Mutating a minibinder against a DUF695 domain protein

The target is a DUF695 domain-containing protein from Nocardioidaceae, and the sequence used may be one domain of it. The site centers on a strand running from Val46 to Ala50. On one side lie Leu20, Trp32 and the amino terminus, and on the other a helix carrying Val67, Leu70 and Leu71. All structures and effects described here are computed predictions, unverified by measurement.

Target sequence: MTSLPPVHTQSDLLAVWRQLMEPLGFGGSSVWMLRIQPDRAVVPQVVEIAEVEGPPEPDLTESFAEVLRLLDQDDPGHAYAFLRSRPGTGTADHTDRAWAAFLYDAGRVAGVGVEVVHLATDADVVPLPLDEIGLGRTA

Starting binder, 66 residues: LARLLSRTPKKPRPKKKGEITITIRVQNPDNPDEVIEYVYDPNFNLYRVSRRSDPKLVRILRLLAQ

Structure prediction before any mutation:
């Protein structure tokens, strides 16, 4: 049994999420949040946003961005790592991509760093990078 | 985080029919086998606070503490 390693790379974060989410098997849909300190250590707290079966409501972005902004004021320089978990073995669907897009957008509006969003299904844990969810060009 | 969650309105309002809610679960700092569940409207106004057992979340929190 070892402490979680610091998160320097996307593969580090994927390994953390796999360790936390296994054994796979989900009865409902959630979004999970971890915070990463400026020294890249994982904050030993997790937040579950539970019962998120459908895509996010269009106007939730501003409210969630305000929450992220307040968290950043308390602990500046933290990065935010999100994972959506849901039942089923299929690859990312429209709802999965909508949640990932929302989380990236909320981070952008709040001015905080959002790590690559991940998806945990009953079959696997996989990344949902911003450029794969169809938000167009990024500069 | 606990400070942010505790700064919500102190007078929870009744849930309206068909209203979308946001459920946030975090560890109870006074009892590590228990989670606190906060239920909010989409503007993060507090609807309900409750305590519950959540084996998956407790397992994750134990892994984070190692």
């Amino acid at each position: 049994m070892t402490s979680l390693p610091p998160v320097h790379t996307q593969s580090d974060l994927l390994a953390v999420w796999r360790q936390l989410m296994e054994p796979l098997g989900f009865g409902g849909s959630s979004v999970w949040m971890l915070r990463i300190q400026p020294d890249r250590a994982v904050v030993p707290q997790v937040v579950e946003i539970a019962e998120v079966e459908g895509p996010p409501e269009p106007d939730l972005t501003e409210s969630f961005a305000e929450v992220l902004r307040l968290l950043d004021q308390d602990d500046p320089g933290h990065a935010y790592a999100f994972l959506r978990s849901r039942p089923g073995t299929g690859t990312a669907d429209h709802t999965d991509r909508a949640w990932a897009a929302f989380l990236y957008d909320a981070g952008r509006v709040a001015g905080v760093g959002v790590e690559v969003v991940h998806l945990a299904t009953d079959a696997d844990v996989v990344p949902l990078p911003l450029d794969e969810i169809g938000l167009g060009r990024t500069a | 985080l606990a400070r942010l969650l505790s700064r919500t309105p102190k007078k929870p309002r009744p849930k309206k029919k068909g209203e979308i809610t946001i459920t946030i679960r975090v560890q109870n700092p006074d009892n590590p086998d228990e989670v606190i569940e906060y239920v909010y409207d989409p503007n993060f106004n507090l609807y309900r606070v409750s305590r519950r057992s959540d084996p998956k979340l407790v397992r994750i929190l134990r892994l984070l503490a190692q």

The binder's first strand pairs with the target strand, and its two helices rest on either side. Every mutation is in the binder and is made on the running best, initially this starting design.

Round 1 tries Ala65Glu in the second helix, where alanine makes no lasting target contact. Introducing it leaves predicted affinity about unchanged, and it is not kept. Glutamate finds no steady partner either, which probably explains the indifference.

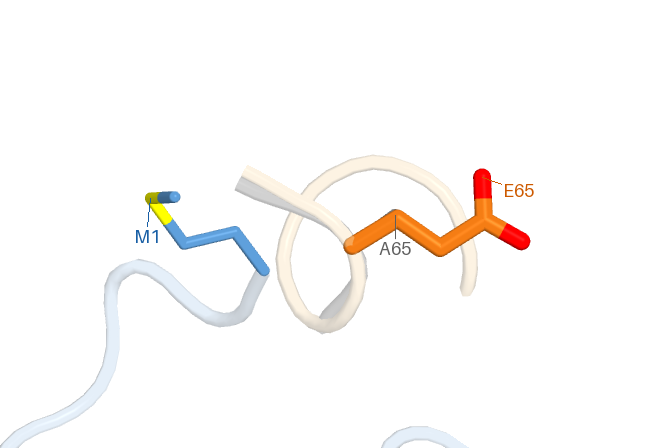
Ala65Glu near target Met1, with the old side chain gray, the new one orange and target residues blue, as in every close-up. Throughout, dashed lines are the polar contacts of just the one model drawn; the text counts only contacts that most of the models share.

Round 2 tries Leu57Lys in the same helix, where leucine grazes target Trp32, Val46 and Glu48. After the mutation, the binder shows a predicted loss in affinity relative to the running best. No reliable pose emerges, but a charge may be unwelcome beside the tryptophan and valine, even with a glutamate nearby.

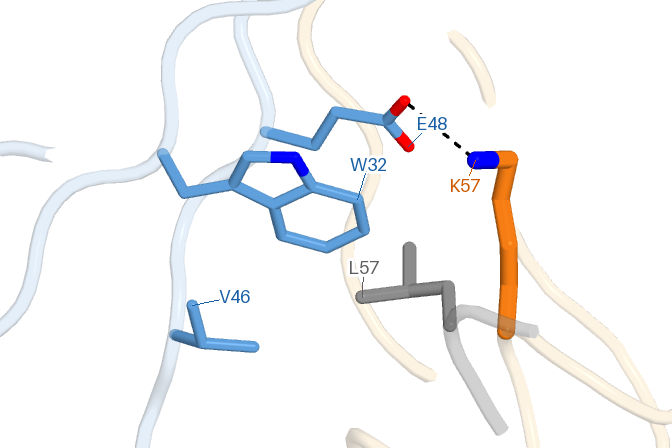
Leu57Lys with target Trp32, Val46 and Glu48.

Round 3 tries Pro42Asn, at a loop residue whose backbone hydrogen-bonds to target Ser63. The predicted binding verdict is steady, so proline stays. Asparagine keeps that bond, adds one to target Asp59 and rests on target Leu60. An exposed hydrogen bond may gain little over one to water.

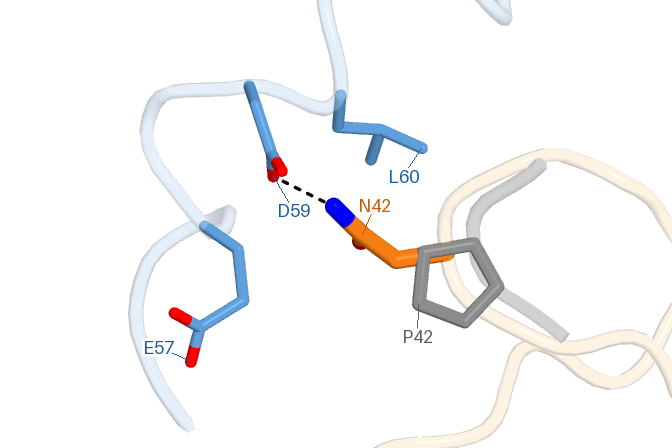
Pro42Asn with target Glu57, Asp59 and Leu60.

Round 4 tries Leu63Ile in the second helix, where leucine lies against target Leu20. The mutation leaves modelled affinity essentially unchanged and is set aside. Isoleucine touches target Gln19 as well as Leu20, and binder Arg59 gains a hydrogen bond to the Leu20 backbone. Either hydrophobic isomer seems to serve.

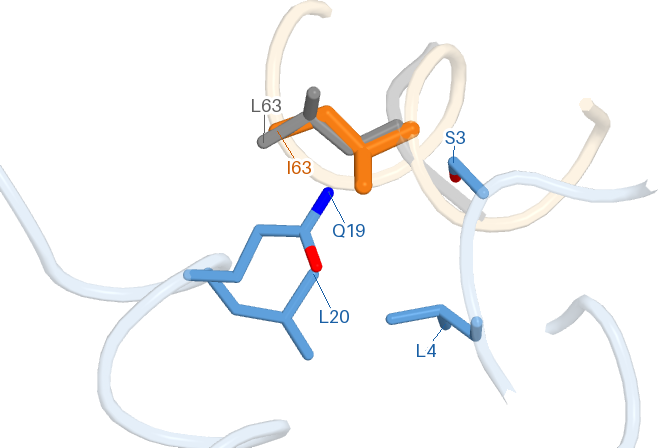
Leu63Ile with target Ser3, Leu4, Gln19 and Leu20.

Round 5 tries Arg59Trp, replacing a second-helix arginine that hydrogen-bonds to the backbone of target Glu22. The binder is expected to lose affinity relative to the running best. Its placement becomes uncertain. A rigid indole may be unable to copy arginine's reach toward this acidic loop.

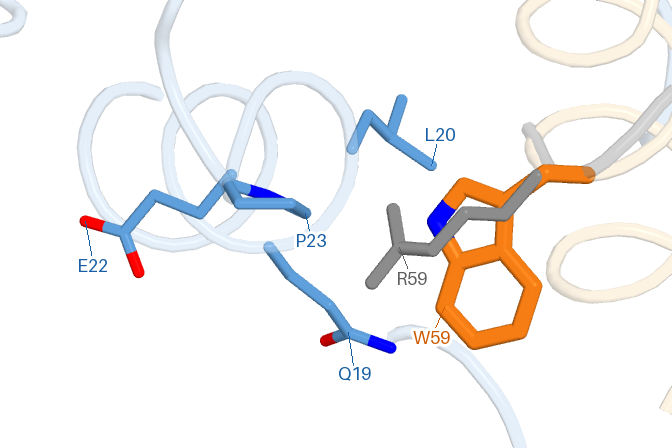
Arg59Trp with target Gln19, Leu20, Glu22 and Pro23.

Round 6 tries Asp54Trp, in the loop before the second helix, where aspartate sits close to the like charge of target Glu48. The computed binding verdict is worse, and no dependable pose is found. Any relief from repulsion may be outweighed by the ring's bulk, or by losing an aspartate that could cap the helix.

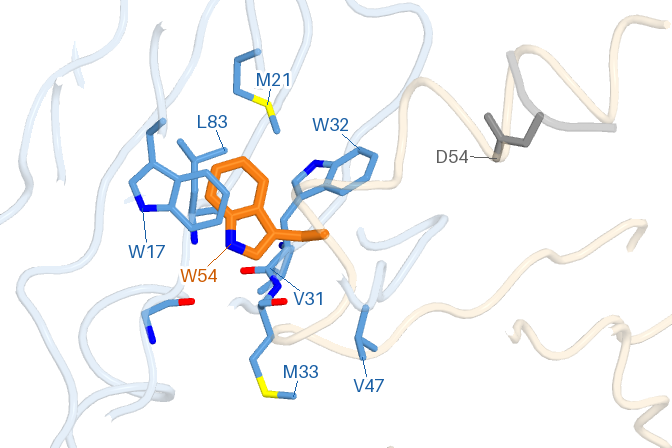
Asp54Trp laid onto the earlier design's pose, with target residues including Trp17, Met21, Trp32 and Met33.

Round 7 tries Ile20Val, at a loop residue that leans on target Glu57. Introducing it leaves predicted affinity about where it was, and isoleucine stays. Valine makes the same contact, so the extra carbon appears dispensable.

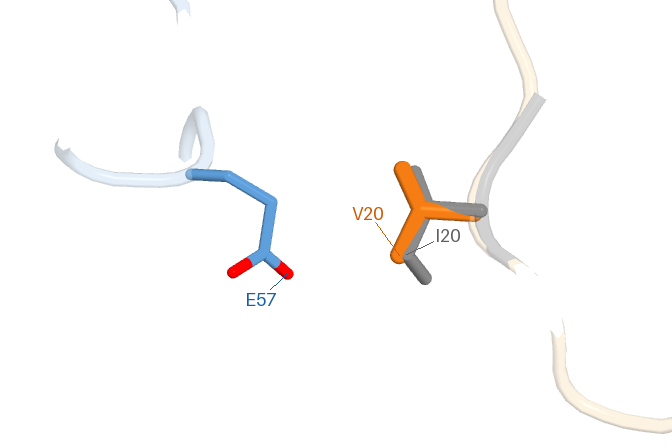
Ile20Val with target Glu57.

Round 8 tries Ile60His in the second helix, where isoleucine nestles among target Leu20, Trp32 and Val46. The model predicts a loss in affinity against the running best and cannot place the variant with confidence. A rigid, polar ring may fit this hydrophobic patch poorly.

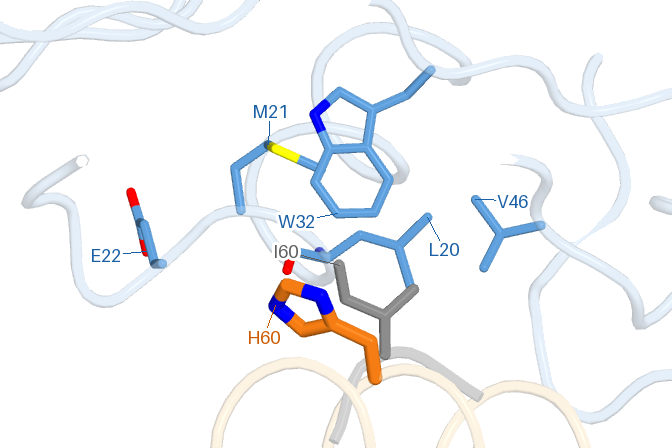
Ile60His with target Leu20, Met21, Glu22, Trp32 and Val46.

Round 9 tries Gln66Phe at the binder's last residue, which brushes target Met1, Thr2 and Ser3. Predicted binding worsens. There is no trustworthy pose, and such light starting contacts do not explain the loss.

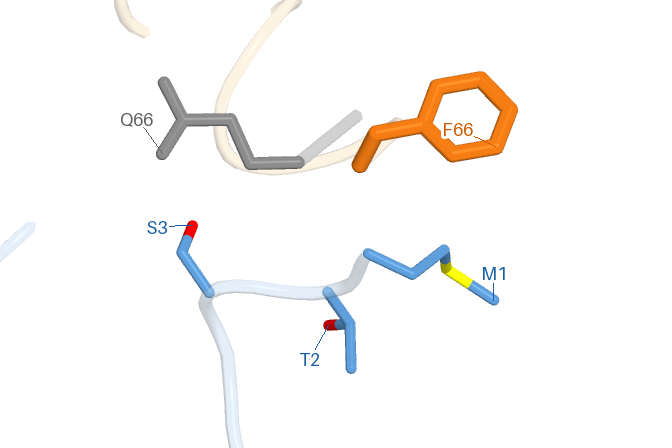
Gln66Phe with target Met1, Thr2 and Ser3.

Round 10 tries Ile22Arg in the first strand, where isoleucine lightly touches target Ile49 and Leu60. Introducing it decreases predicted affinity and leaves the pose unresolved. A long, charged side chain probably sits badly against these hydrophobic neighbors.

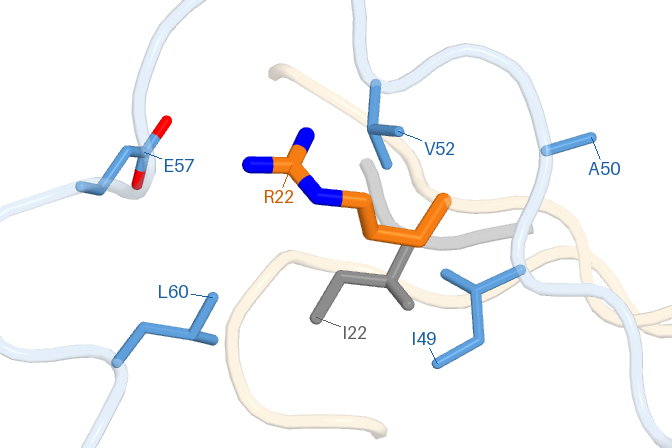
Ile22Arg with target Ile49, Ala50, Val52, Glu57 and Leu60.

Round 11 tries Arg25Tyr in the same strand. Arginine pairs its backbone with target Glu48, lies against Glu48 and Ala50, and forms salt bridges to Glu48 and Glu51. After the mutation, the binder shows a large predicted gain in affinity and becomes the running best.

The pose shifts. Tyrosine pairs its backbone with target Val46, two residues along the strand, packs against Val46 and Glu48, and hydrogen-bonds to Glu48. Binder Leu1 moves from target Val47 to Gln45, binder Ile20 leaves target Glu57 for Ile49 and Leu60, and binder Leu4 loses target Val67. The gain likely reflects both the new strand register and a ring that covers hydrophobic surface while still offering a hydroxyl.

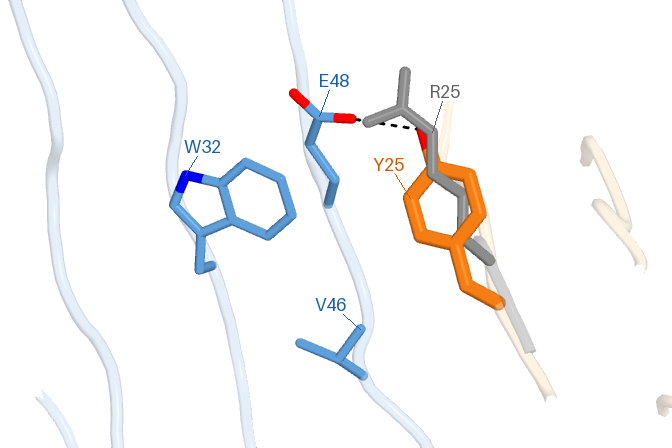
Arg25Tyr with target Trp32, Val46 and Glu48, the old binder laid onto the new pose.

Round 12 tries Leu64Met in the second helix, where leucine fits among target Leu4, Leu20, Leu34, Val42 and Pro44. The modelled binding verdict is worse, so leucine stays. Methionine reaches target Gln45 and Val46 but gives up Leu20 and Val42. A branched side chain may fill this pocket better than a slender, flexible one.

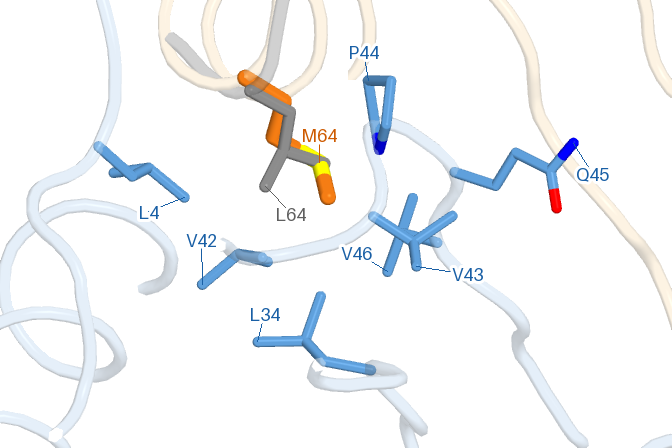
Leu64Met with target Leu4, Leu34 and Val42 through Val46.

Round 13 tries Ile60Trp, where isoleucine now rests on target Leu20. Introducing it lowers computed affinity. Tryptophan touches target Leu20, Met21, Trp32 and Val46 and hydrogen-bonds to the Leu20 backbone. However, binder Lys56 loses its bond to target Pro23, binder Leu57 loses target Trp32, and binder Leu63 loses target Leu20. The ring seems to gain contacts at its neighbors' expense.

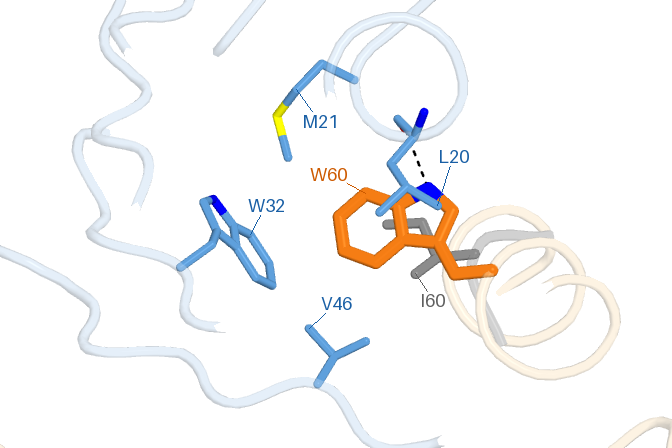
Ile60Trp with target Leu20, Met21, Trp32 and Val46.

Round 14 tries Leu1Phe. The leucine touches target Arg35 and Gln45, and its backbone hydrogen-bonds to target Asp75. The variant shows predicted parity with the running best and is not kept. Phenylalanine adds target Met33, Val47 and Leu71 but lacks the hydrogen bond, perhaps an even trade.

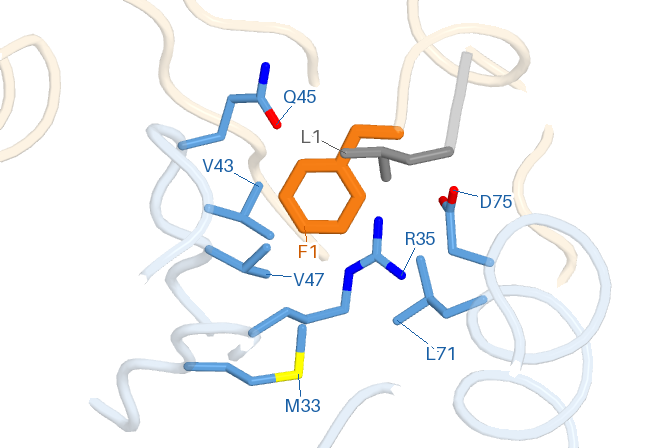
Leu1Phe with target residues including Met33, Arg35, Gln45, Val47, Leu71 and Asp75.

Round 15 tries Leu63Asn, where leucine now packs against target Met1 and Leu20. The expected binding verdict is worse. Asparagine only skims target Leu20, Gln19 and residues near the amino terminus. Since isoleucine was tolerated earlier, the position appears to need hydrophobic bulk more than an exact shape.

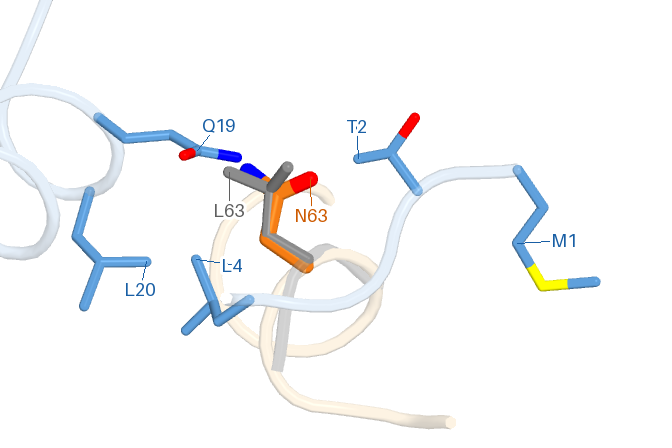
Leu63Asn with target Met1, Thr2, Leu4, Gln19 and Leu20.

Round 16 tries Pro42Leu, where proline now just grazes target Val67. Introducing it increases predicted affinity, and it joins Tyr25 in the running best. Leucine makes only faint contact with target Leu60, Ser63 and Val67, too little to explain the gain. Removing proline may not be enough by itself, since asparagine was neutral, though in the earlier pose.

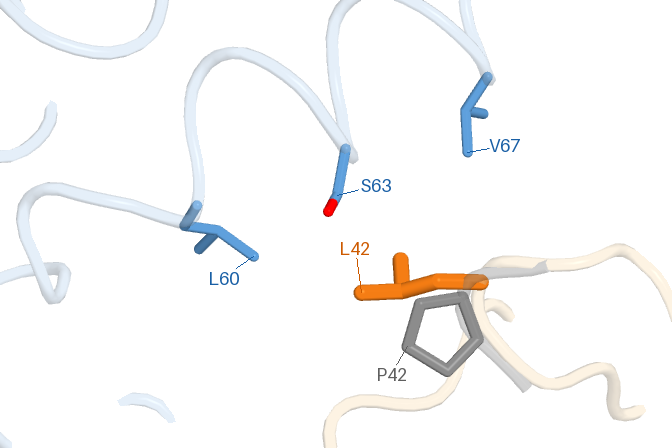
Pro42Leu with target Leu60, Ser63 and Val67.

Round 17 tries Tyr25Arg. Tyrosine lies against target Trp32, Val46 and Glu48, pairing its backbone with Val46 and hydrogen-bonding to Glu48. After the reversal, the binder shows a predicted loss in affinity, so tyrosine stays. Arginine keeps the pairing and forms a salt bridge to Glu48, and binder Ile24 gains target Val47, but the ring's packing is gone. With the register preserved, this suggests that the ring matters in its own right.

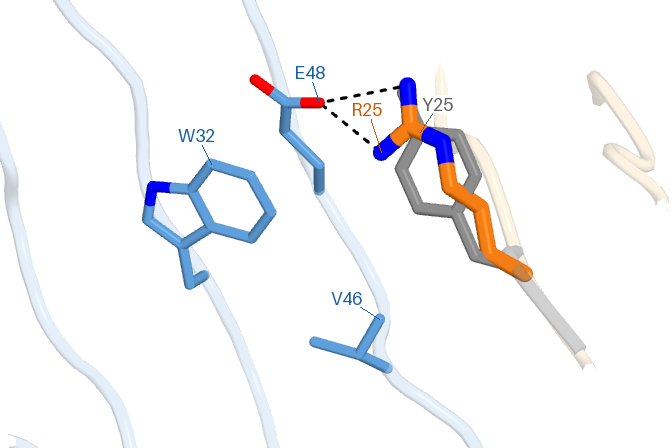
Tyr25Arg with target Trp32, Val46 and Glu48.

Round 18 tries Ile60Arg, where isoleucine touches target Leu20 and Val46. Predicted binding holds steady, and isoleucine is retained. Arginine lies along target Leu20, Met21 and Trp32 and hydrogen-bonds to the Leu20 backbone, while binder Lys56 trades target Met21 for contacts with Pro23 and Gly25. Unlike the histidine and tryptophan rings, its flexible stem can probably follow the patch and carry its polar tip clear.

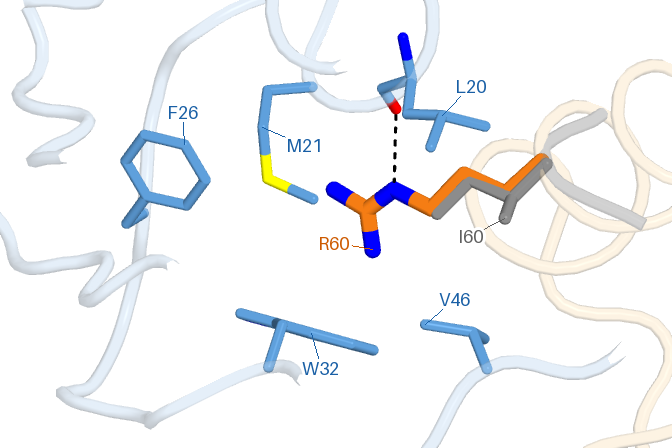
Ile60Arg with target Leu20, Met21, Phe26, Trp32 and Val46.

Round 19 tries Ile20Pro, where the loop isoleucine now brushes target Ile49 and Val52. Introducing it sharply decreases predicted affinity. Proline makes no steady contact. Binder Ile24 and Leu42 gain target Val47 and Leu60 respectively, but binder Phe44 loses target Leu71 and binder Arg59 loses its salt bridge to target Glu22. Because valine was tolerated earlier, proline's backbone constraint just before the pairing strand is a plausible cause.

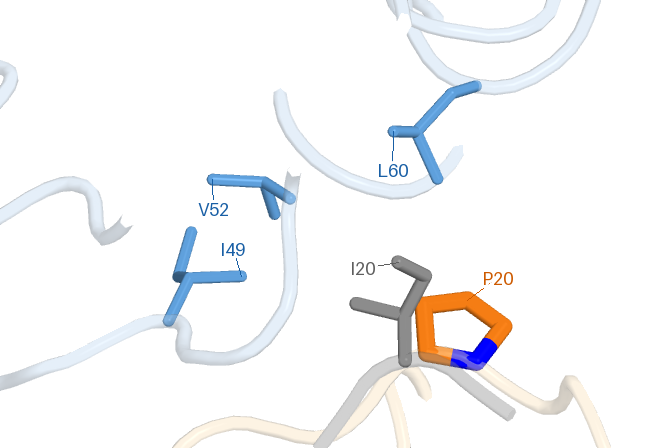
Ile20Pro with target Ile49, Val52 and Leu60.

The best design overall carries Arg25Tyr + Pro42Leu. It is predicted to bind far better than the start, with a confidently modelled interface.

Final binder: LARLLSRTPKKPRPKKKGEITITIYVQNPDNPDEVIEYVYDLNFNLYRVSRRSDPKLVRILRLLAQ

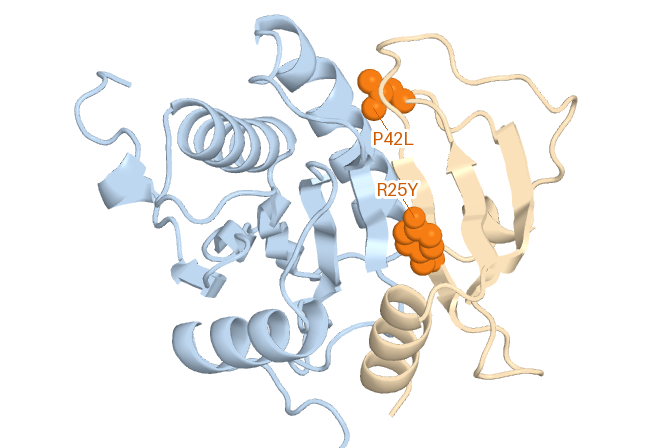
The final complex, with the target pale blue, the binder pale orange and the side chains that differ from the start as orange spheres.

For this target, the predictions favor strand pairing through binder Thr23 and Tyr25 to target Glu48 and Val46, with the tyrosine ring covering target Trp32 and Val46. They also favor an aliphatic face on the second helix, directed at target Leu4, Leu20, Trp32 and Leu34: leucine at binder positions 57 and 64, leucine or isoleucine at 63, and isoleucine or a flexible arginine at 60. Binder Ile22 and Phe44 cover the target helix around Val67, and leucine is preferred at 42 for reasons that remain unclear.

At the rim, binder Lys56 and Arg59 engage the target loop around Glu22, and binder Arg3 and Lys15 form salt bridges with target Asp74 and Glu51, although of these only Arg59 was varied. The predictions argue against proline at binder position 20, positive charge at 22, 25 or 57, asparagine at 63, methionine at 64, and aromatic rings at 54, 59, 60 or 66. Extra contacts alone do not signal a predicted gain, particularly when they displace those of neighboring residues.